Researcher: The target is a DUF1934 domain-containing protein from an unclassified Lactobacillus, possibly just one domain of it.

Its sequence is: MTKITYLAREIINNKVNNTVNFTTDATISREKQSFTIVYQEKLLEKATCRIFYNGTDFITINRITDDKISNYFKIQKGKLIDINYFTLYGESKLSIFGKEIIMNRLKDGSNVLKFTYDIYQGQQLLNTHKIYLQIKE

The starting 63-residue minibinder is: MTEKILKSFKQGRKAGFSYENRIKIQFLAKKSSKEEVKEVLKNSEGFSESSKKALKQAIKEKS

Folding the sequences together gives this model.
Amino acid sequence: MTKITYLAREIINNKVNNTVNFTTDATISREKQSFTIVYQEKLLEKATCRIFYNGTDFITINRITDDKISNYFKIQKGKLIDINYFTLYGESKLSIFGKEIIMNRLKDGSNVLKFTYDIYQGQQLLNTHKIYLQIKE
Amino acid sequence: MTEKILKSFKQGRKAGFSYENRIKIQFLAKKSSKEEVKEVLKNSEGFSESSKKALKQAIKEKS
């Protein structure tokens, strides 16, 4: 049974503005150096979350709420990628700049994926996210 | 509508990532009257500058 520990910090003006931290059951699918993790999110609203890591420099995050709002973030190290962000009230164009993607194996046999990205709306930096994802199989 | 928008900004500071709530509130503000959004801006002490900017932009779009 796979468990993940997810720790995310939202940084605004070089200060931590919010932290999200939880441990939950997940499924993992692996292919060569890549993996996909699927888990259920309950904190704000019920959603199915899918995180894909290609093994090197690219991560996608897909979050589908119970009312079928689907958001799909693409994070490429060193590149700015435009995405559409959907809400019940409308859609907004965002841009994501991938900064850092690091994968480590811990002594206890778990894997840790750490990644950092900036979110822009137009030319405005909204925040920076720092994500620590521990996977215990 | 003013109270709903104010509550949404306060919730965004506590419930999760603030950028998500700011975007949702941008759309809520667009669906409110210009006068309601102006009233929210008058009562925005303690809001982030990006939140105040979103409110000002919504007022502009209603002109």

What is the site like?

Modeller: It consists mostly of strands, carrying target residues such as E10, Y85, L94, I119 and N127, with E45 and Y89 in loops. The starting binder has no reliable placement there. All structures and outcomes here are computed rather than measured, with each effect drawn from comparing predicted interfaces.

Researcher: What do S18->V, Y19->F and I23->D do in the binder's second helix?

Modeller: Predicted affinity falls, so the starting design stays. Neither version has a dependable pose, so contacts cannot explain why.

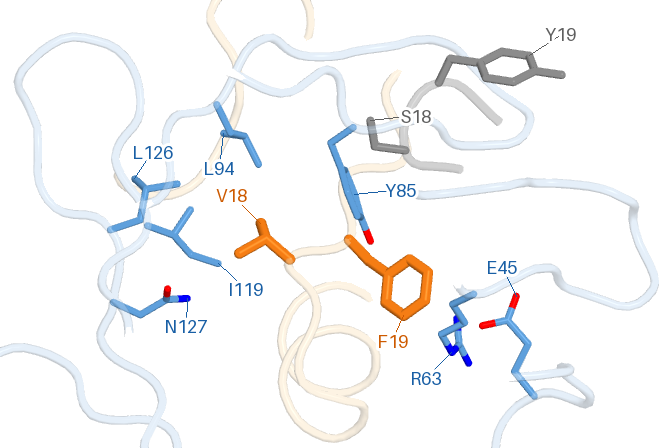
Y19->F and S18->V near target Y85 and N127, with the old binder laid onto the new pose, old side chains gray, new ones orange and target residues blue. Here and below, any dashes link polar atoms that lie close in one sampled model; some don't hold up in repeat predictions, and the text doesn't count them.

Researcher: And Y19->W with R22->E, in the same helix?

Modeller: Predicted affinity is about level, and neither edit is kept. W19 does settle against target F73, Y85, L94, I119 and L126, hydrogen bonding to H129 and, through backbone, to E10. Binder E22 finds no lasting partner. These contacts do not explain the lack of gain.

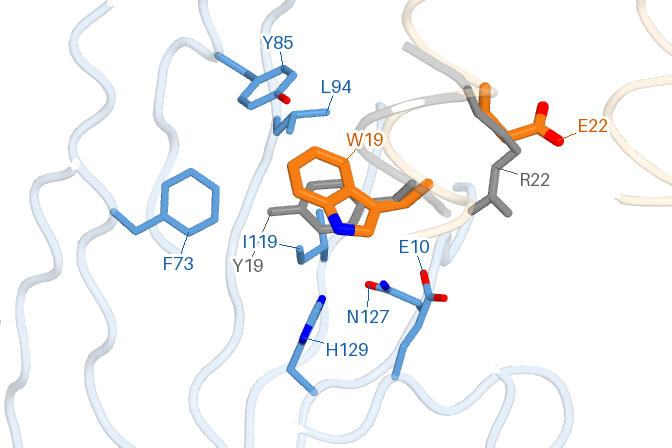
Y19->W and R22->E with target F73, Y85 and H129.

Researcher: What about A15->W and F17->I, in the loop before that helix?

Modeller: Predicted affinity hardly moves and the placement remains uncertain, so the start is still the best design so far.

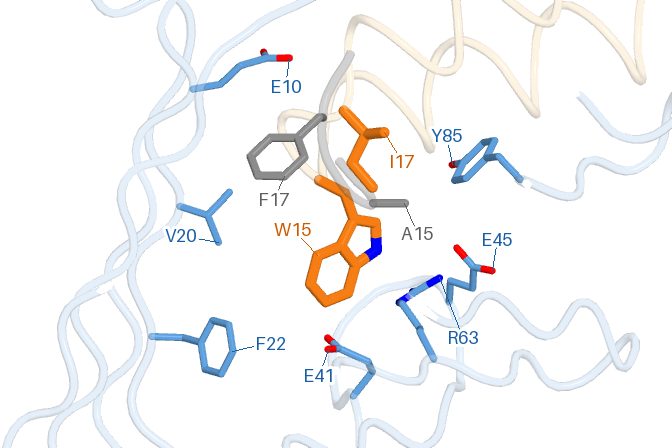
A15->W and F17->I near target E45 and R63, with the old binder laid onto the new pose.

Researcher: What happens with F17->K in the loop and Y19->H in the helix?

Modeller: Predicted affinity rises sharply, making this the best design so far. K17 forms a salt bridge with target E45, though it also lies near the target's positive R63. H19 rests against target Y85, L94, I119 and L126 and hydrogen bonds to N127. A compact ring with polar nitrogens plausibly suits this hydrophobic patch with a polar edge, but neither edit can be credited alone.

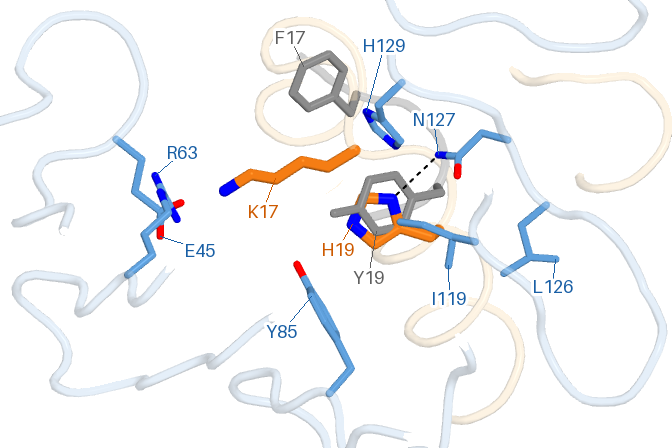
Y19->H and F17->K with target E45, R63, Y85 and N127.

Researcher: From that design, what about G16->P and I23->P?

Modeller: Loop residue G16 grazes target E10, N18, N127 and H129, while I23 lies against target Y85, S92 and L94. Predicted affinity falls steeply, and no clear pose remains. Proline may restrict the loop, disrupt the helix by removing a backbone hydrogen bond, or both.

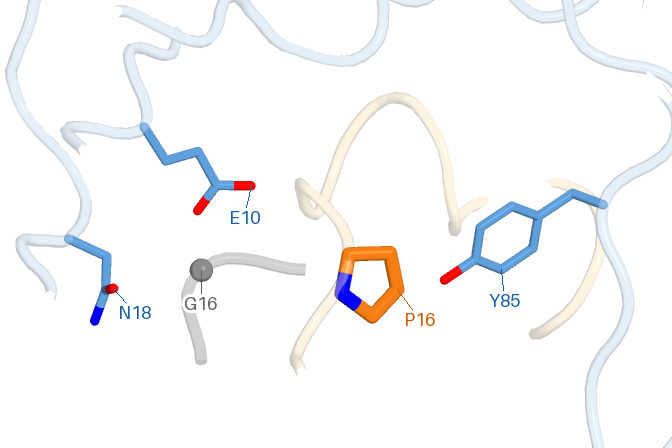
G16->P near target E10 and N18, with the variant laid onto the earlier pose.

Researcher: How do H19->F and F27->L fare?

Modeller: H19 holds the bond to target N127, and F27, further along the helix, covers target Y89, G90 and E91. The pair makes predicted affinity fall. F19 still touches target Y85 and I119 and gains a backbone bond to E10, but its ring cannot hydrogen bond to N127. L27 keeps the old partners and adds target T87. Among other shifts, binder I23 leaves target S92 and L94. The lost bond or the altered packing could be responsible.

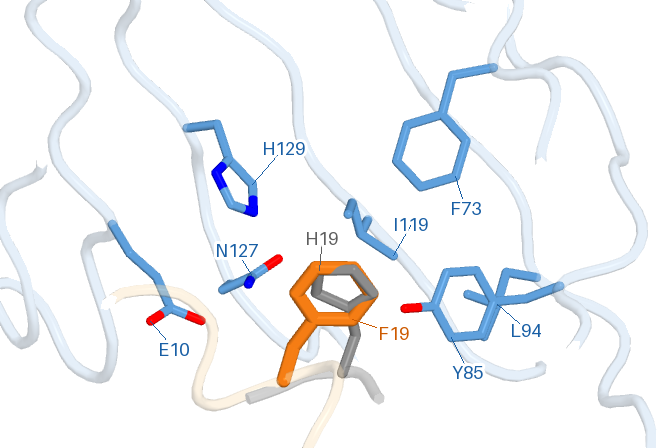
H19->F with target Y85, I119 and N127.

Researcher: What about K14->V with H19->E?

Modeller: Loop residue K14 touches target L44 and makes a backbone bond to target N18, and H19 occupies the hydrophobic patch. There is a large fall in predicted affinity. V14 preserves the loop contacts. E19 hydrogen bonds to target N127 and H129 but brings negative charge close to E10, so repulsion and charge burial are likely costs.

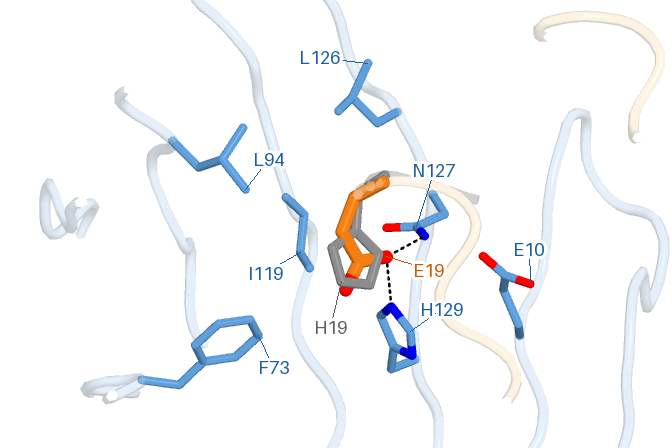
H19->E with target E10, N127 and H129.

Researcher: And K14->E with H19->D, replacing those same residues?

Modeller: Predicted affinity again falls far, this time without a reliable pose. That fits an acid being unwelcome near target E10, although the charge reversal at binder position 14 may contribute.

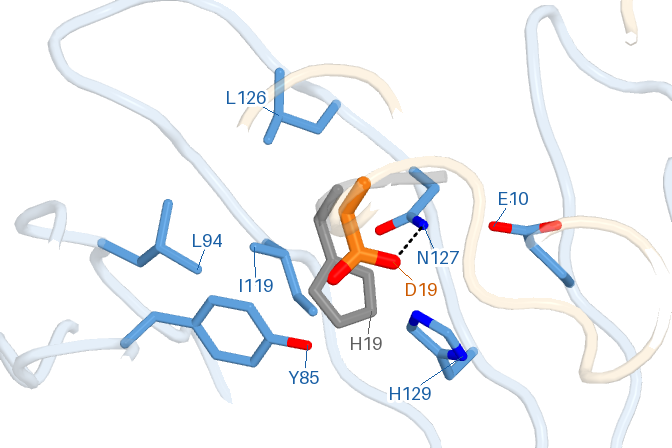
H19->D with target E10, Y85 and N127.

Researcher: What do R13->Q and E20->F do?

Modeller: R13, in the loop, only brushes target N18. Helical E20 hydrogen bonds to target Y85 and leans on it and T87. Predicted affinity falls heavily, and the placement becomes uncertain. Phenylalanine cannot make that side-chain bond, which may be the larger loss.

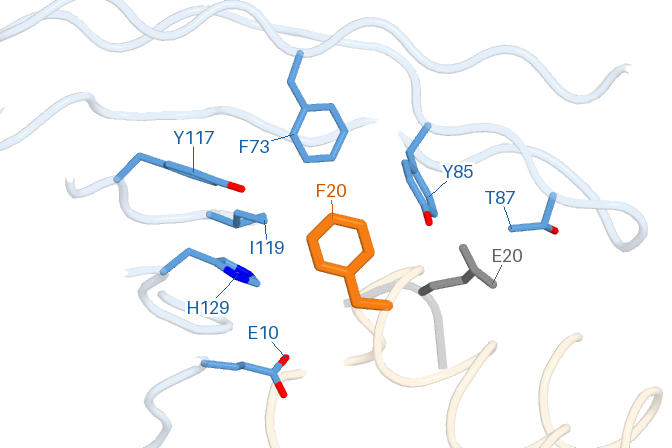
E20->F with target Y85 and T87.

Researcher: Suppose the edits are G16->D and S18->D?

Modeller: G16 skims target E10, and S18 hydrogen bonds to it through both backbone and side chain. Predicted affinity falls sharply, with no settled pose. The added acids probably repel that glutamate.

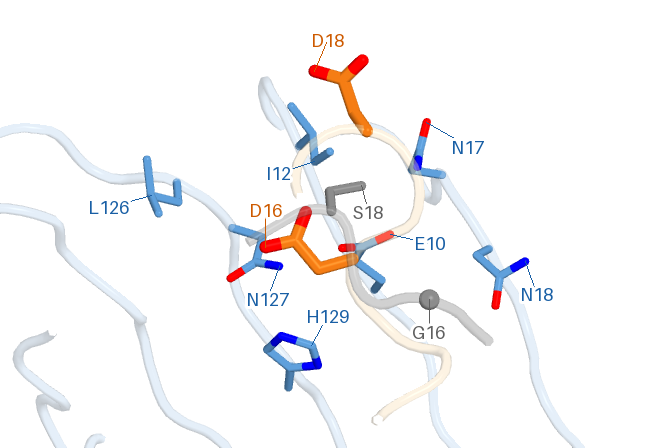
S18->D and G16->D near target E10 and I12, with the variant laid onto the earlier pose.

Researcher: How about E20->H with R22->E?

Modeller: E20 bonds to target Y85, while R22 bonds to target Q124 and lies along L126. This variant brings a steep fall in predicted affinity and has no dependable placement. Both variants that replace E20 do badly, suggesting that it matters, but each carries another edit.

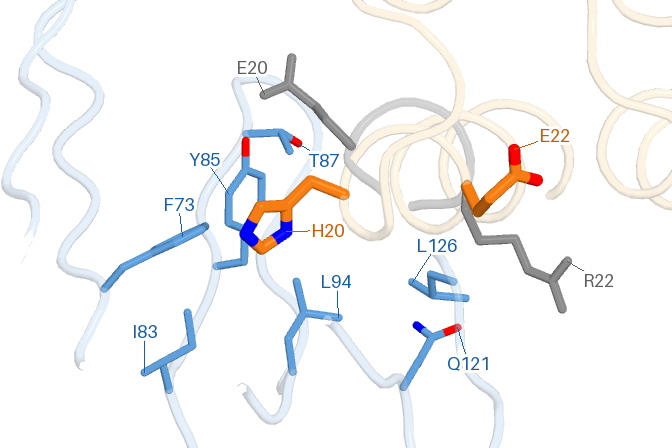
E20->H and R22->E near target Y85 and L126, with the variant laid onto the earlier pose.

Researcher: And G16->T with S18->R?

Modeller: Both old residues sit by target E10, with S18 bonded to it. Predicted affinity falls a long way, leaving the pose unresolved. Offering that glutamate a positive charge is not enough here. The start of the helix may need small residues, or the loop may need glycine's flexibility.

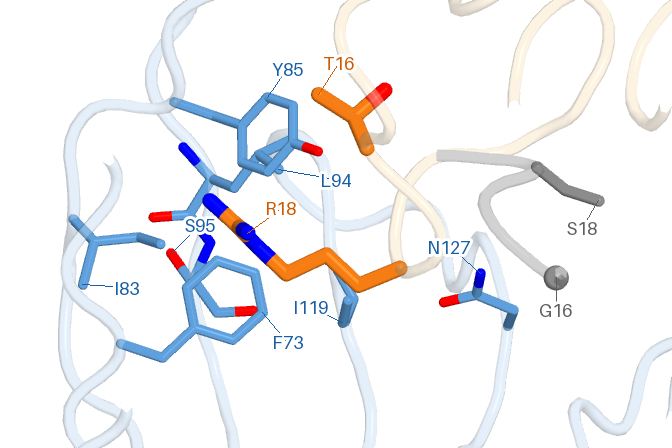
S18->R and G16->T near target Y85 and L94, with the variant laid onto the earlier pose.

Researcher: What comes of I5->V and I23->F?

Modeller: I5, in the first helix, touches target Y89, and I23 fits against target Y85, S92 and L94. Predicted affinity falls greatly, and no clear pose emerges. The ring may be too bulky for position 23, though shortening I5 could also cost packing.

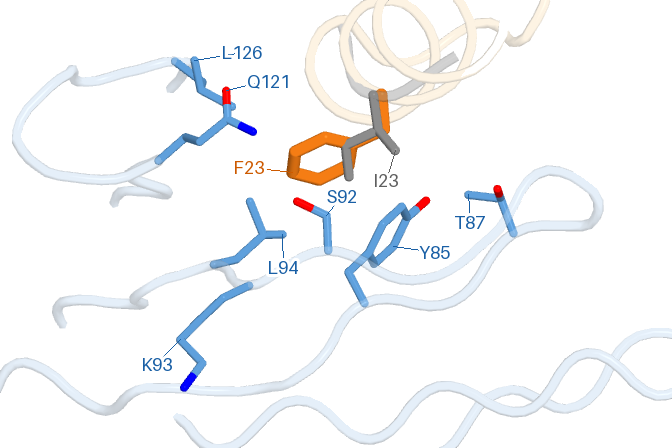
I23->F with target Y85, S92 and L94.

Researcher: What about S8->N, R13->E and S18->T together?

Modeller: S8, in the first helix, grazes target Y89, R13 brushes target N18, and S18 bonds to target E10. Predicted affinity rises, and all three edits enter the best design so far. T18 keeps those bonds and adds packing against target I12, plausibly through its extra methyl group. N8 and E13 have no stable partners.

Elsewhere, binder K14 trades its earlier contacts for a salt bridge to target E45, and binder L28 reaches target Y89. H19 gains a bond to target Y85 while leaving L126. The gain could therefore have several sources.

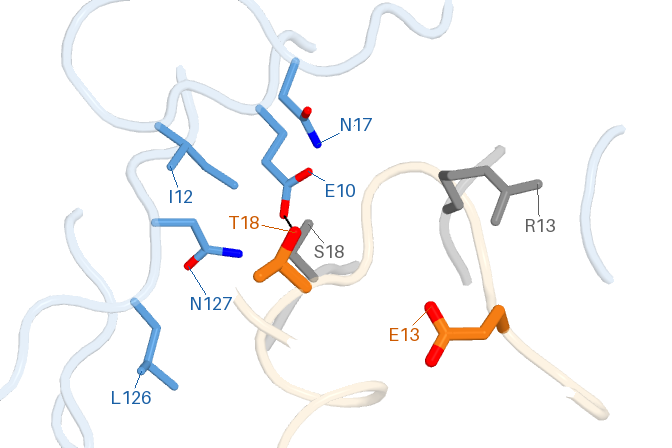
S18->T and R13->E with target E10 and I12.

Researcher: From there, what do Q11->R and G12->H do?

Modeller: Neither loop residue has a lasting contact with the target. Predicted affinity falls sharply, and the placement becomes unreliable. Contacts do not explain this, but glycine may allow a loop shape that histidine disfavors.

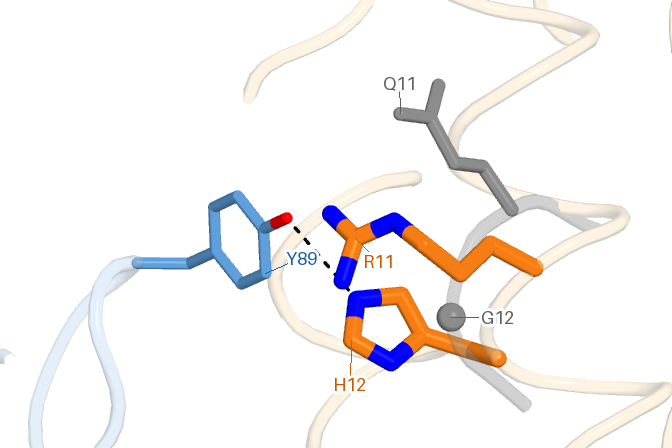
G12->H and Q11->R with target Y89.

Researcher: And Q11->R paired with R22->M?

Modeller: Q11 lacks a regular partner, while R22 bonds to target Q124 and touches L126. Here predicted affinity rises, and both edits are carried forward. R11 just reaches target Y89. M22 gives up the bond but stays against target L126, and binder H19 regains that leucine while losing target L94. An uncharged, flexible chain may suit L126, though neither edit is isolated. Since R11 is tolerated here, G12->H looks the likelier cause of the previous fall.

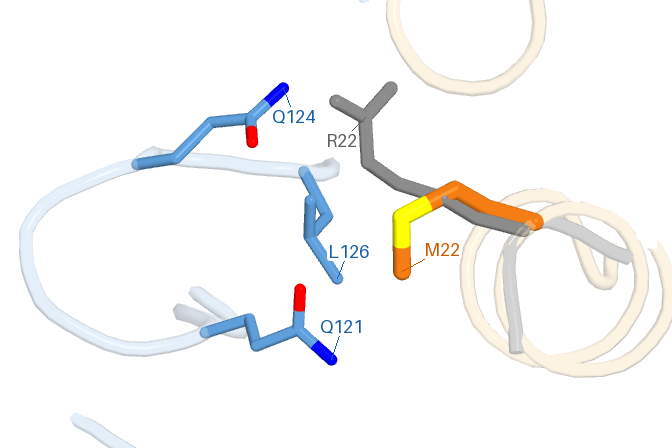
R22->M with target Q121, Q124 and L126.

Researcher: What about K24->M and Q26->R in the second helix?

Modeller: K24 rests on target Y89, and Q26 hydrogen bonds to target Q121. Predicted affinity falls steeply, with no trustworthy pose. Arginine may not reproduce glutamine's bonding geometry, but either edit could be responsible.

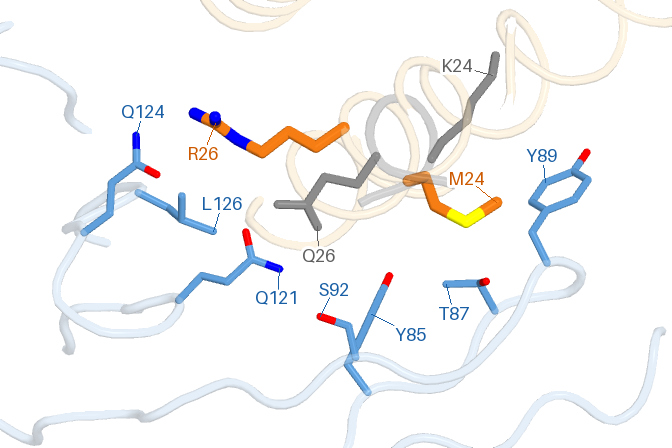
K24->M and Q26->R with target Y89 and Q121.

Researcher: Which design is best overall?

Modeller: The one carrying S8->N, Q11->R, R13->E, F17->K, S18->T, Y19->H and R22->M. Its predicted affinity is far above the start's, and its interface is modelled with confidence.

Its sequence is: MTEKILKNFKRGEKAGKTHENMIKIQFLAKKSSKEEVKEVLKNSEGFSESSKKALKQAIKEKS

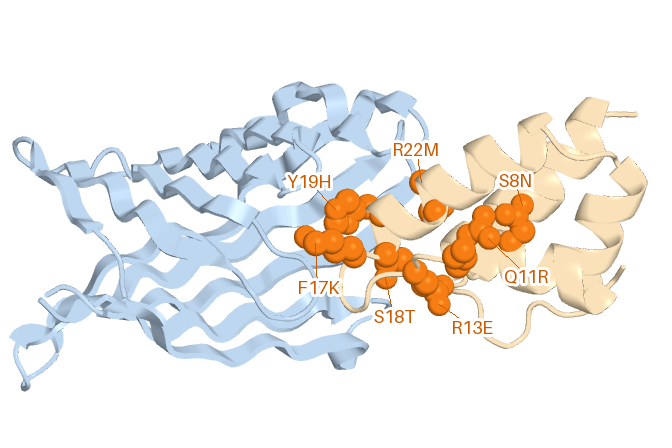
The whole final complex, with the target pale blue, the binder pale orange and side chains that differ from the start as orange spheres.

Researcher: So what does this target want from a binder?

Modeller: The predictions favor an interface carried by the binder's second helix, although combined edits make each preference an inference. Position 18 suits a small hydroxyl side chain that bonds to target E10, with threonine also reaching I12. Position 19 suits histidine, which packs among target Y85, I119 and L126 while bonding to Y85 and N127.

Along the helix, they favor hydrophobic M22, I23 and F27, which meet target L126, L94 and Y89 respectively. Polar E20 and Q26 supply hydrogen bonds to target Y85 and Q121, and binder K24 and L28 add packing against target Y89. In the binder's loop, they favor a lysine within reach of target E45 and glycines at 12 and 16.

They argue against acids at binder positions 16, 18 and 19 near target E10, large side chains such as arginine at 18 or phenylalanine at 23, and proline at 16 or 23.